# A minibinder against sirohydrochlorin cobaltochelatase

The target was sirohydrochlorin cobaltochelatase from Betaproteobacteria, possibly a single domain of it.

Target sequence: MHGIVLFAHGARDPEWARPFEAIRDRVRSSRPECPIALAYLEIMSPGLEEAIDAVIGEGASSITVFPLFMAQGGHLKQDLPRILDAIRAQRKHVPISLETSVGEVPELLDAISTWVLNRVD

Starting binder: SDDESEEGKIIKALLAGLDPEEKVEFLNQMLERNGKPPIEADPSEYADTSPEELLAALRSMLQ

Modelled complex:
């Protein structure tokens, strides 16, 4: 089975996380065969390592991590590959891939543009 | 207001953690993507800008 880990920043306000929970639920509905977890960098649980272990425990034989961050020049962009390498070192039998952060995805930028231009606030 | 779309909520949540420099970077990334020249703004002008206000500013710049 292929495991999916969605990785978001975390915040004090639980309402901040609800859109990310909605993304997880939509992905789960579309890929019910794939173990999936939503992980957080800080403040909220589970953290990245715990979420990876949860999807392995559900039978994942490979994992893709999807970073859900808008920041383009944040320290996390530079640090996330290193953080993930430390996690990989303890789980050598399960390949773990890291995707480009959602903030770098051209389709997202186009969707933001369309959303802004077509909406009245 | 409850007229917010799921997309709008996701976009705002992604913007919520940006510092002032990252807010200007976001605006310029979006302007470039849409064929507009970058702004030259002091990031401090955006220190207290909410995600909603940031998106409203972007909308004004794209029109």

All structures and binding outcomes here were computed, not measured.

## Helix 2 of the binder

The first candidate was Glu25Tyr/Arg33Asn. Binder Glu25 had grazed target Gln72 and Gly73, while Arg33 had packed against target Pro106 and formed a salt bridge with Asp110. The predicted verdict was a gain, and the pair entered the running best. Tyr25 hydrogen-bonded to target Glu104, as did binder Gln29, and Asn33 lay against target Leu109 and hydrogen-bonded to Asp110. Neutral donors apparently suited these acidic residues, though neither mutation could be credited separately.

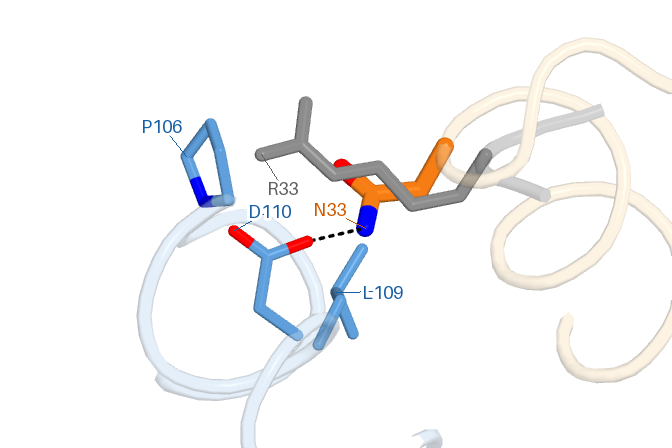
Arg33Asn beside target Pro106, Leu109 and Asp110, with the old side chain gray, the new one orange and target residues blue. Dashes in these pictures mark polar contacts in a single prediction; the discussion ignores those that don't recur across predictions.

Gln29His replaced one of those donors to target Glu104. Predicted affinity, relative to the running best, was maintained. Histidine kept the hydrogen bond and added packing against Glu104 and Leu109, to no evident benefit, so Gln29 stayed.

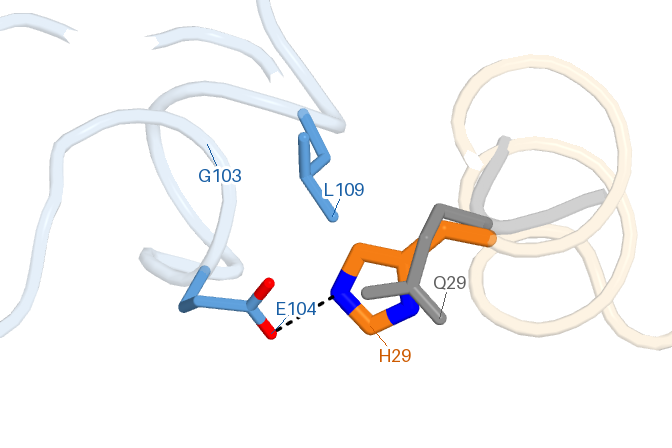
Gln29His near target Gly103, Glu104 and Leu109.

## Along the target's nonpolar face

Ile10Val/Leu15Phe/Arg59Ser changed residues that had rested on target Pro19 and Ile23, on Met70, and on Val116 and Val120, respectively. With these mutations, the binder was predicted to bind far more loosely. Val10 lost Pro19, Ser59 hardly reached the valines, and Phe15 touched both Met70 and Ile112. Either lost packing or crowding by the ring could have been responsible.

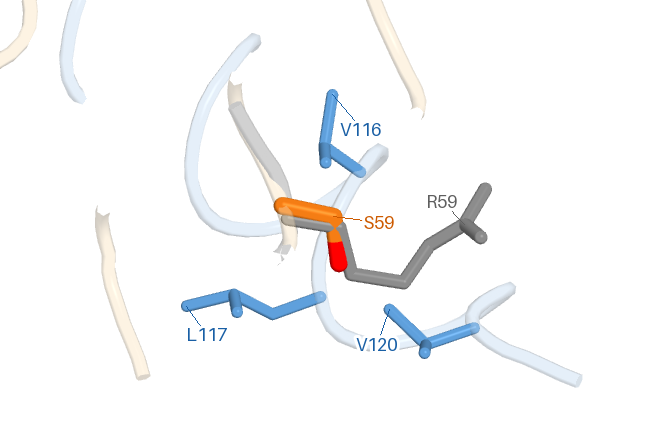
Arg59Ser near target Val116, Leu117 and Val120.

Met30Phe/Asn33Arg replaced a methionine lying across target Leu109, Ile112 and Ser113 and restored arginine where Asn33 had met Leu109 and Asp110. This candidate fell far short of the running best in predicted binding. Arg33 regained its original contacts, but Phe30 lost Ser113, and binder Gln29 lost its bond to target Glu104. A rigid ring may have fitted poorly, although the arginine could have shared the blame.

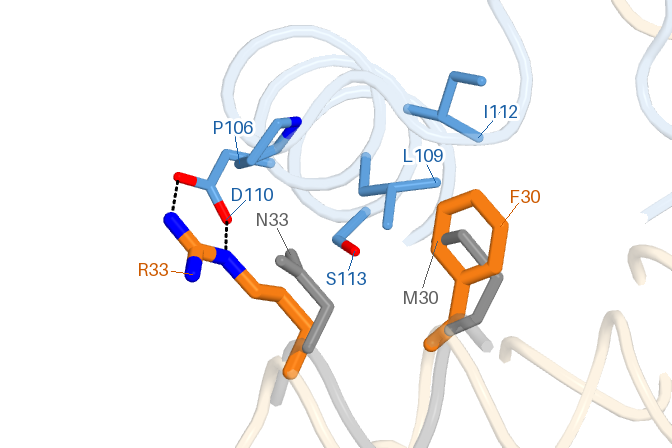
Met30Phe/Asn33Arg with target Pro106, Leu109, Asp110, Ile112 and Ser113.

Ile10Val was then tried alone, shortening the side chain on target Pro19 and Ile23. The computed verdict was neutral, and Ile10 stayed. Valine kept both contacts here, making it an unlikely sole cause of the triple mutant's loss.

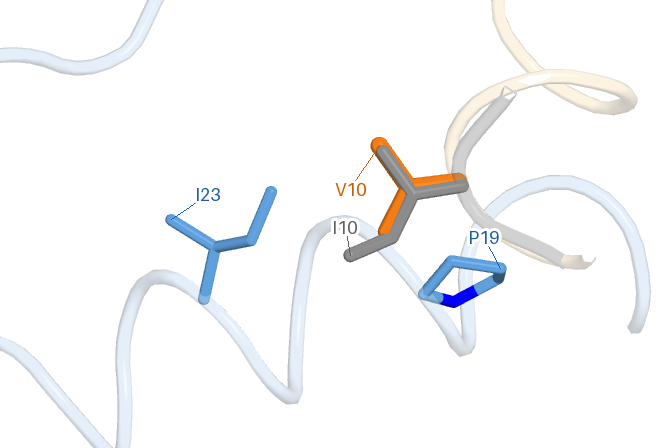
Ile10Val against target Pro19 and Ile23.

In Leu14Ser/Leu62Phe, the first leucine had nestled among target Phe20, Leu68, Met70 and Val102, and the second had touched Ser113 and Leu117. Predicted affinity decreased sharply. Ser14 retained only Met70, whereas Phe62 kept its partners and added Val116. Leaving a hydrophobic pocket largely empty was the likelier cost.

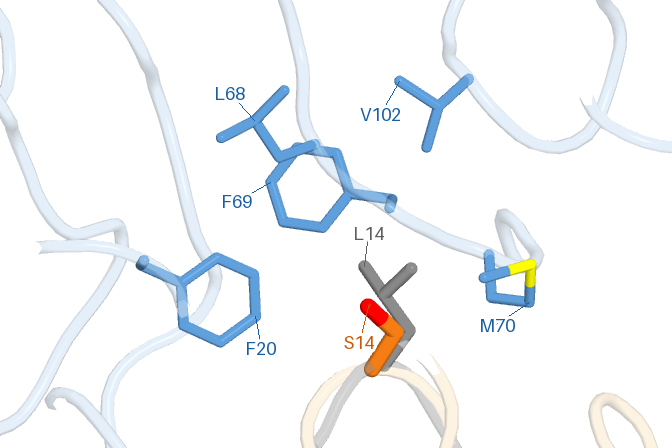
Leu14Ser among target Phe20, Leu68, Phe69, Met70 and Val102.

Glu22Val/Asn34Asp altered two hydrogen-bonding residues. Binder Glu22 had touched target Ala71 and bonded to the Gly73 backbone, and Asn34 had bonded to target Ser113. With both mutations, the binder was expected to bind as before, and neither was kept. Val22 touched only Ala71 and Asp34 had no stable partner, suggesting that those bonds contributed little, perhaps because water could replace them.

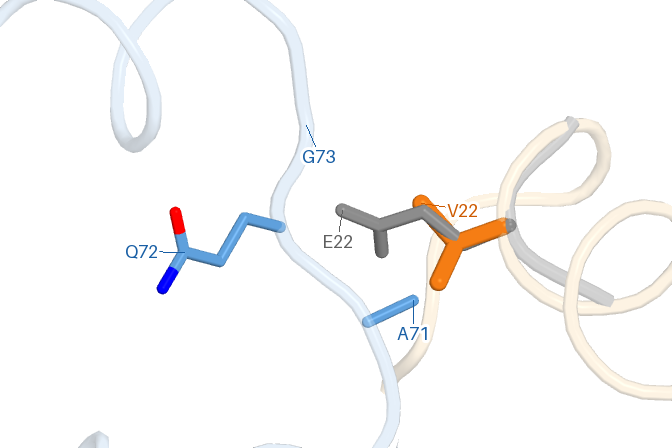
Glu22Val beside target Ala71, Gln72 and Gly73.

Ala13Arg/Met30Ile changed the methionine again, along with an alanine that had sat against target Pro19 and Phe20 and made a backbone hydrogen bond to Trp16. This candidate underperformed the running best in predicted binding. Arg13 packed against all three but lost the hydrogen bond, and Ile30, like Phe30, lost target Ser113. Arginine may have been too bulky, or branched isoleucine too short.

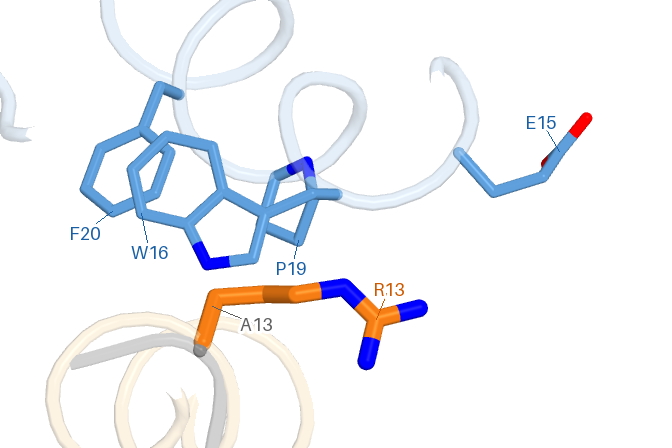
Ala13Arg near target Glu15, Trp16, Pro19 and Phe20.

## The two ends of the binder

In Asp2Val/Glu6Asn/Leu62Phe, binder Asp2 had lacked a stable partner, Glu6 had brushed target Ala22 and Arg26, and Leu62 had touched Ser113 and Leu117. The predicted verdict was a loss. Val2 and Asn6 made no lasting contacts, Phe62 kept leucine's, and binder Leu14 slipped off target Val102. The cause was unclear, though Phe62 had now appeared in two losing candidates.

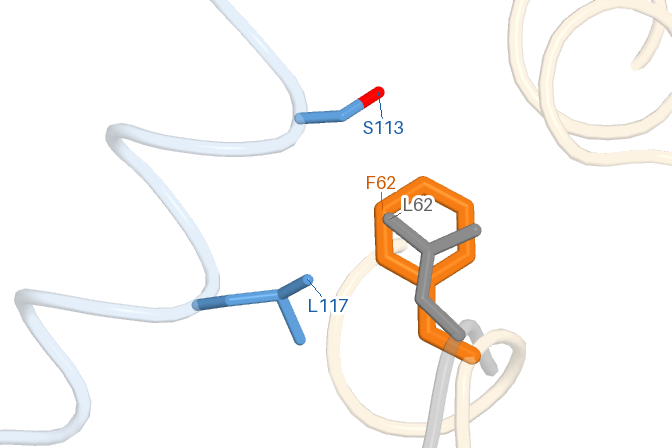
Leu62Phe against target Ser113 and Leu117.

Leu58Ala/Gln63Leu changed residues that had only skimmed the target, the first at Val116 and the second at Leu117 and Val120. Computed affinity decreased. Leu63 packed against Leu117, but Ala58 made no stable contact and binder Met30 lost target Leu109. Leu58 may have helped hold the binder's own helices in place.

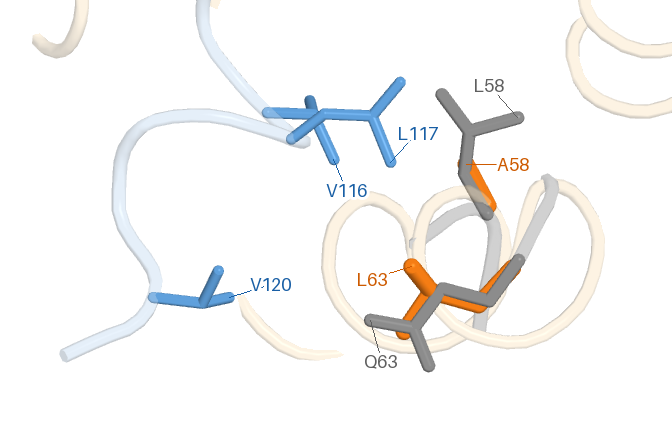
Leu58Ala/Gln63Leu near target Val116, Leu117 and Val120.

Glu6Tyr put a ring where glutamate had grazed target Ala22 and Arg26. The binder was predicted to bind as before, so Glu6 stayed. Tyrosine packed against Ala22, Ile23 and Arg26 and hydrogen-bonded to the Ile23 backbone, a reminder that added contacts need not improve a design.

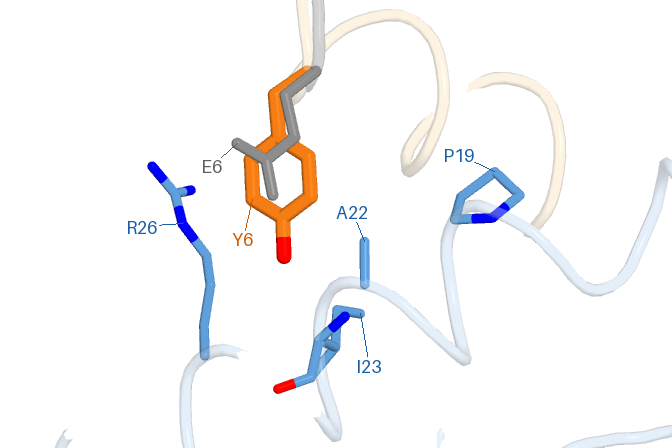
Glu6Tyr with target Pro19, Ala22, Ile23 and Arg26.

Ser5Ile replaced a loop residue in faint contact with target Trp115 and Arg119. This candidate matched the running best in predicted binding and was set aside. Isoleucine found no stable partner, so its hydrophobic surface probably went unused.

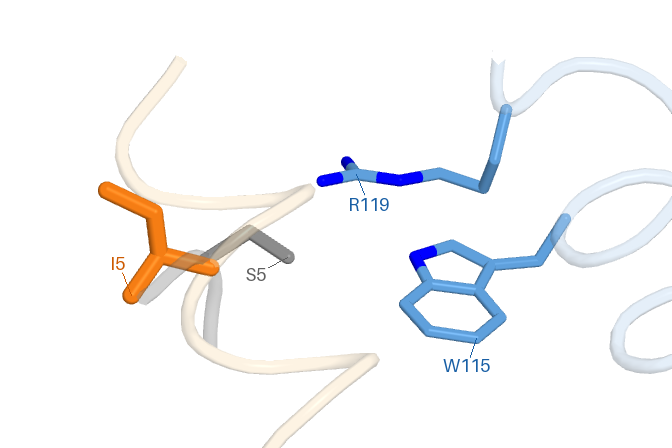
Ser5Ile near target Trp115 and Arg119.

## Around the target's Met70 loop and Val116

Leu18Val/Phe26Leu shrank two side chains, the first just reaching target Ala71 and the second resting on Met70. The modelled verdict was a loss. Val18 packed against Ala71 and Leu26 kept Met70, but binder Leu14 lost target Val102, and binder Glu22 and Tyr25 lost their hydrogen bonds to the target. The smaller residues may have let the surrounding structure shift.

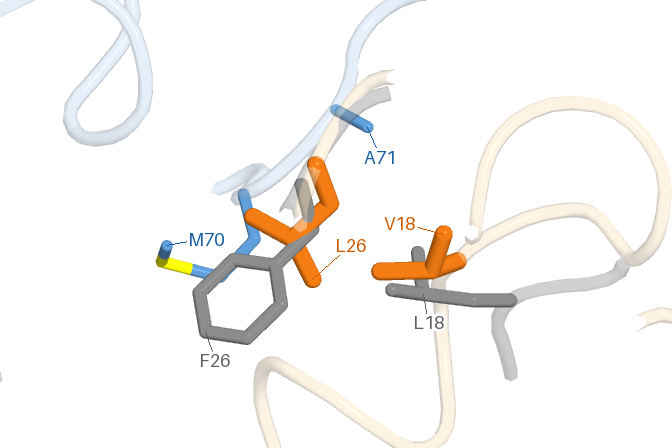
Leu18Val/Phe26Leu beside target Met70 and Ala71.

Arg59Gly removed a side chain that had lain on target Val116 and Val120. Predicted affinity increased, and Gly59 joined the running best. Glycine scarcely touched either valine, but binder Gln63 now packed against Val120. Removing a long, charged group may have let the binder's end settle onto this nonpolar patch. Since position 59 could do without its packing, Leu15Phe became the main suspect in Ile10Val/Leu15Phe/Arg59Ser.

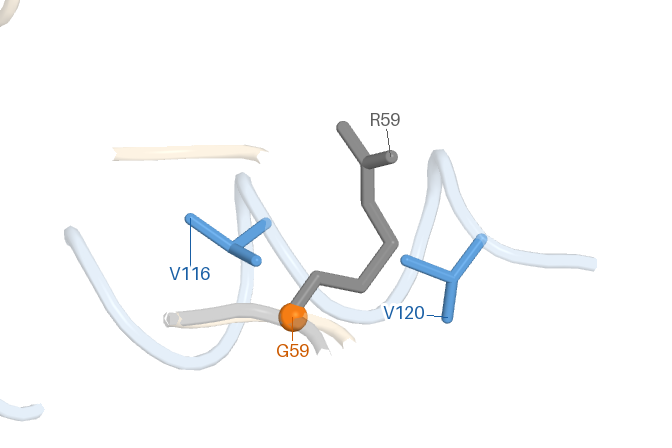
Arg59Gly near target Val116 and Val120.

In Lys9Arg/Gly17Pro, the lysine had rested on target Pro19 and the glycine had lacked a stable contact. With these mutations, the binder was predicted to bind more tightly, and both were carried forward. Arg9 only grazed Pro19, while Pro17 met target His9 and binder Leu18 settled onto target Ala71. Proline may have stiffened the loop in a useful shape, though it was not tested alone.

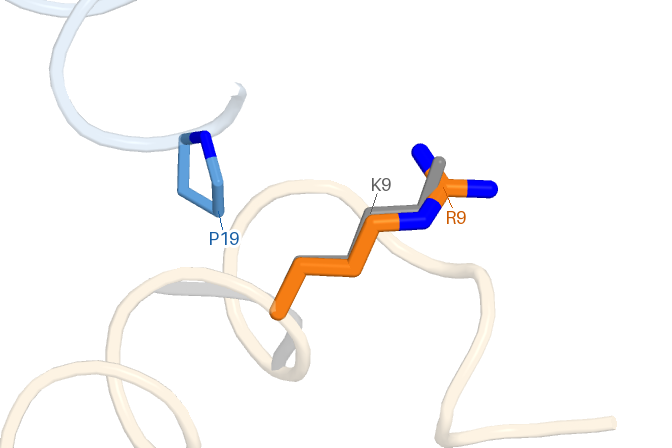
Lys9Arg beside target Pro19.

Tyr25Glu reverted the residue that had touched target Ala71 and hydrogen-bonded to Glu104. This candidate equalled the running best in predicted binding, so Tyr25 stayed. Glu25 barely reached Ala71, and binder Gln29 switched from target Glu104 to the Gly103 backbone. Tyrosine thus looked dispensable, hinting that Asn33 had mattered more in the first candidate.

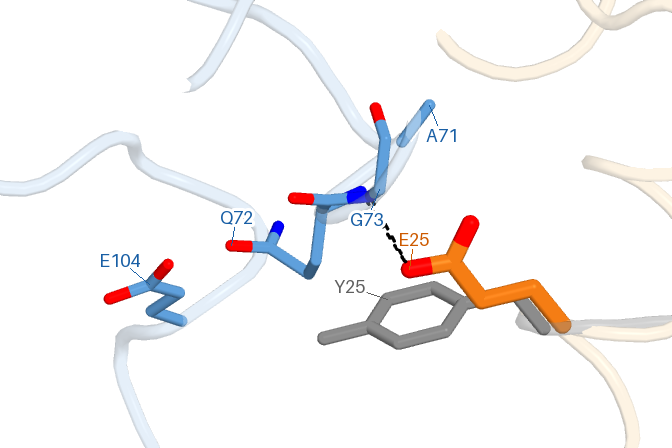
Tyr25Glu near target Ala71, Gln72, Gly73 and Glu104.

## The target's Phe20 pocket and Trp115 patch

Leu14Lys changed the residue enclosed by target Phe20, Leu68, Met70 and Val102. The predicted verdict was a large loss. No bound arrangement could be modelled reliably, so there were no contacts to interpret, but burying a charge among hydrophobic side chains was probably costly.

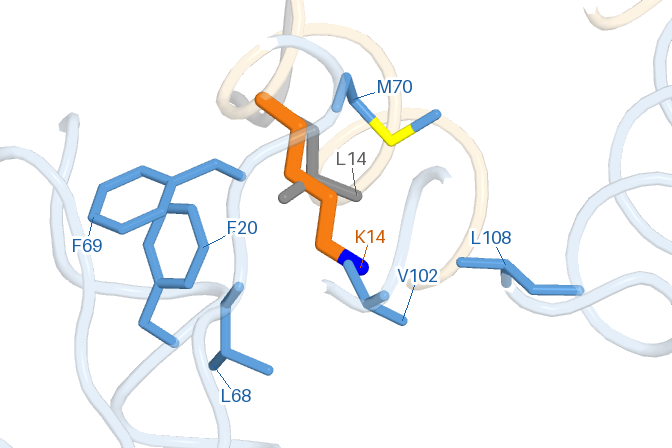
Leu14Lys with target Phe20, Leu68, Phe69, Met70, Val102 and Leu108.

Asp2Pro/Asp3Phe/Leu14Phe changed the same pocket residue and two aspartates. Binder Asp2 had by then formed a salt bridge with target Arg119, while Asp3 had no stable partner. Predicted affinity increased, and all three entered the running best. Pro2 still touched Arg119, Phe3 covered target Trp115, Val116 and Arg119, and Phe14 added Ile23 and Phe69 to leucine's contacts. Binder Ile10 and Ile11 lost target Ile23 and Ile112, respectively. A fuller pocket and a newly covered patch were both plausible reasons for the gain.

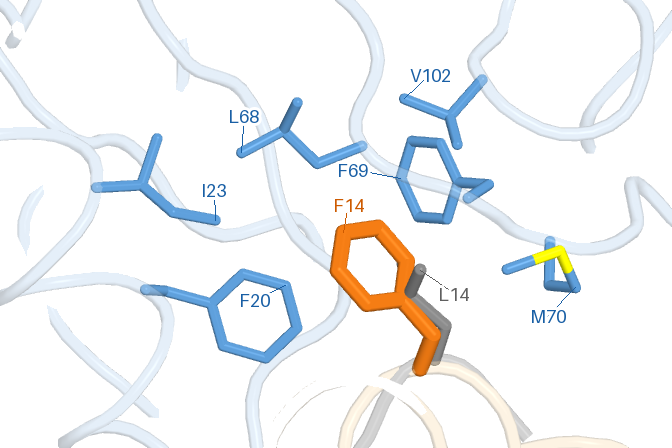
Leu14Phe among target Phe20, Ile23, Leu68, Phe69, Met70 and Val102.

## What the target wants from a binder

The best design overall carried Asp2Pro/Asp3Phe/Lys9Arg/Leu14Phe/Gly17Pro/Glu25Tyr/Arg33Asn/Arg59Gly. It was predicted to bind far better than the start, with a confidently modelled interface.

Final binder: SPFESEEGRIIKAFLAPLDPEEKVYFLNQMLENNGKPPIEADPSEYADTSPEELLAALGSMLQ

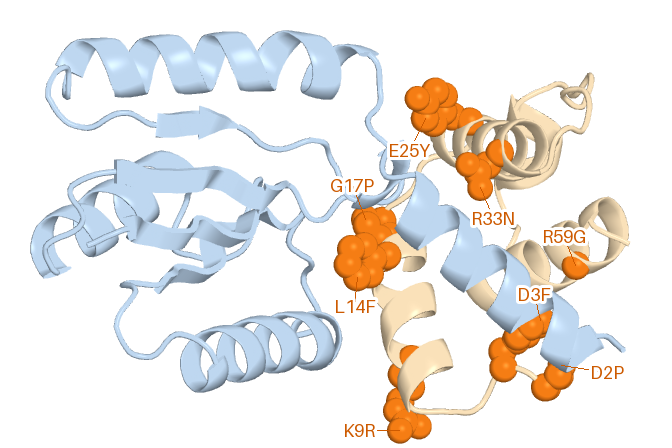
The final complex, with the target pale blue, the binder pale orange and side chains differing from the start as orange spheres.

Above all, the predictions favored a large hydrophobic residue at binder position 14, leucine or phenylalanine, in the pocket around target Phe20, Met70 and Val102. They disfavored lysine there, and probably serine.

Evidence for the surrounding positions came mostly from combined mutations. It favored small Ala13 against target Pro19 and Phe20, Leu15 and Phe26 on Met70, flexible Met30 across Leu109, Ile112 and Ser113, and Leu62 on Leu117. Enlarging binder positions 13, 15 or 62, replacing Met30, or trimming 18, 26 or 58 accompanied predicted losses.

Toward the edges, the predictions favored glycine over arginine at binder position 59 and, less certainly, Phe3 on target Trp115, Pro17 by His9 and neutral Asn33 beside Asp110. Binder positions 5, 6, 10, 22, 25, 29 and 34 each tolerated a substitution, suggesting that filling the central pocket mattered more than adding hydrogen bonds around it.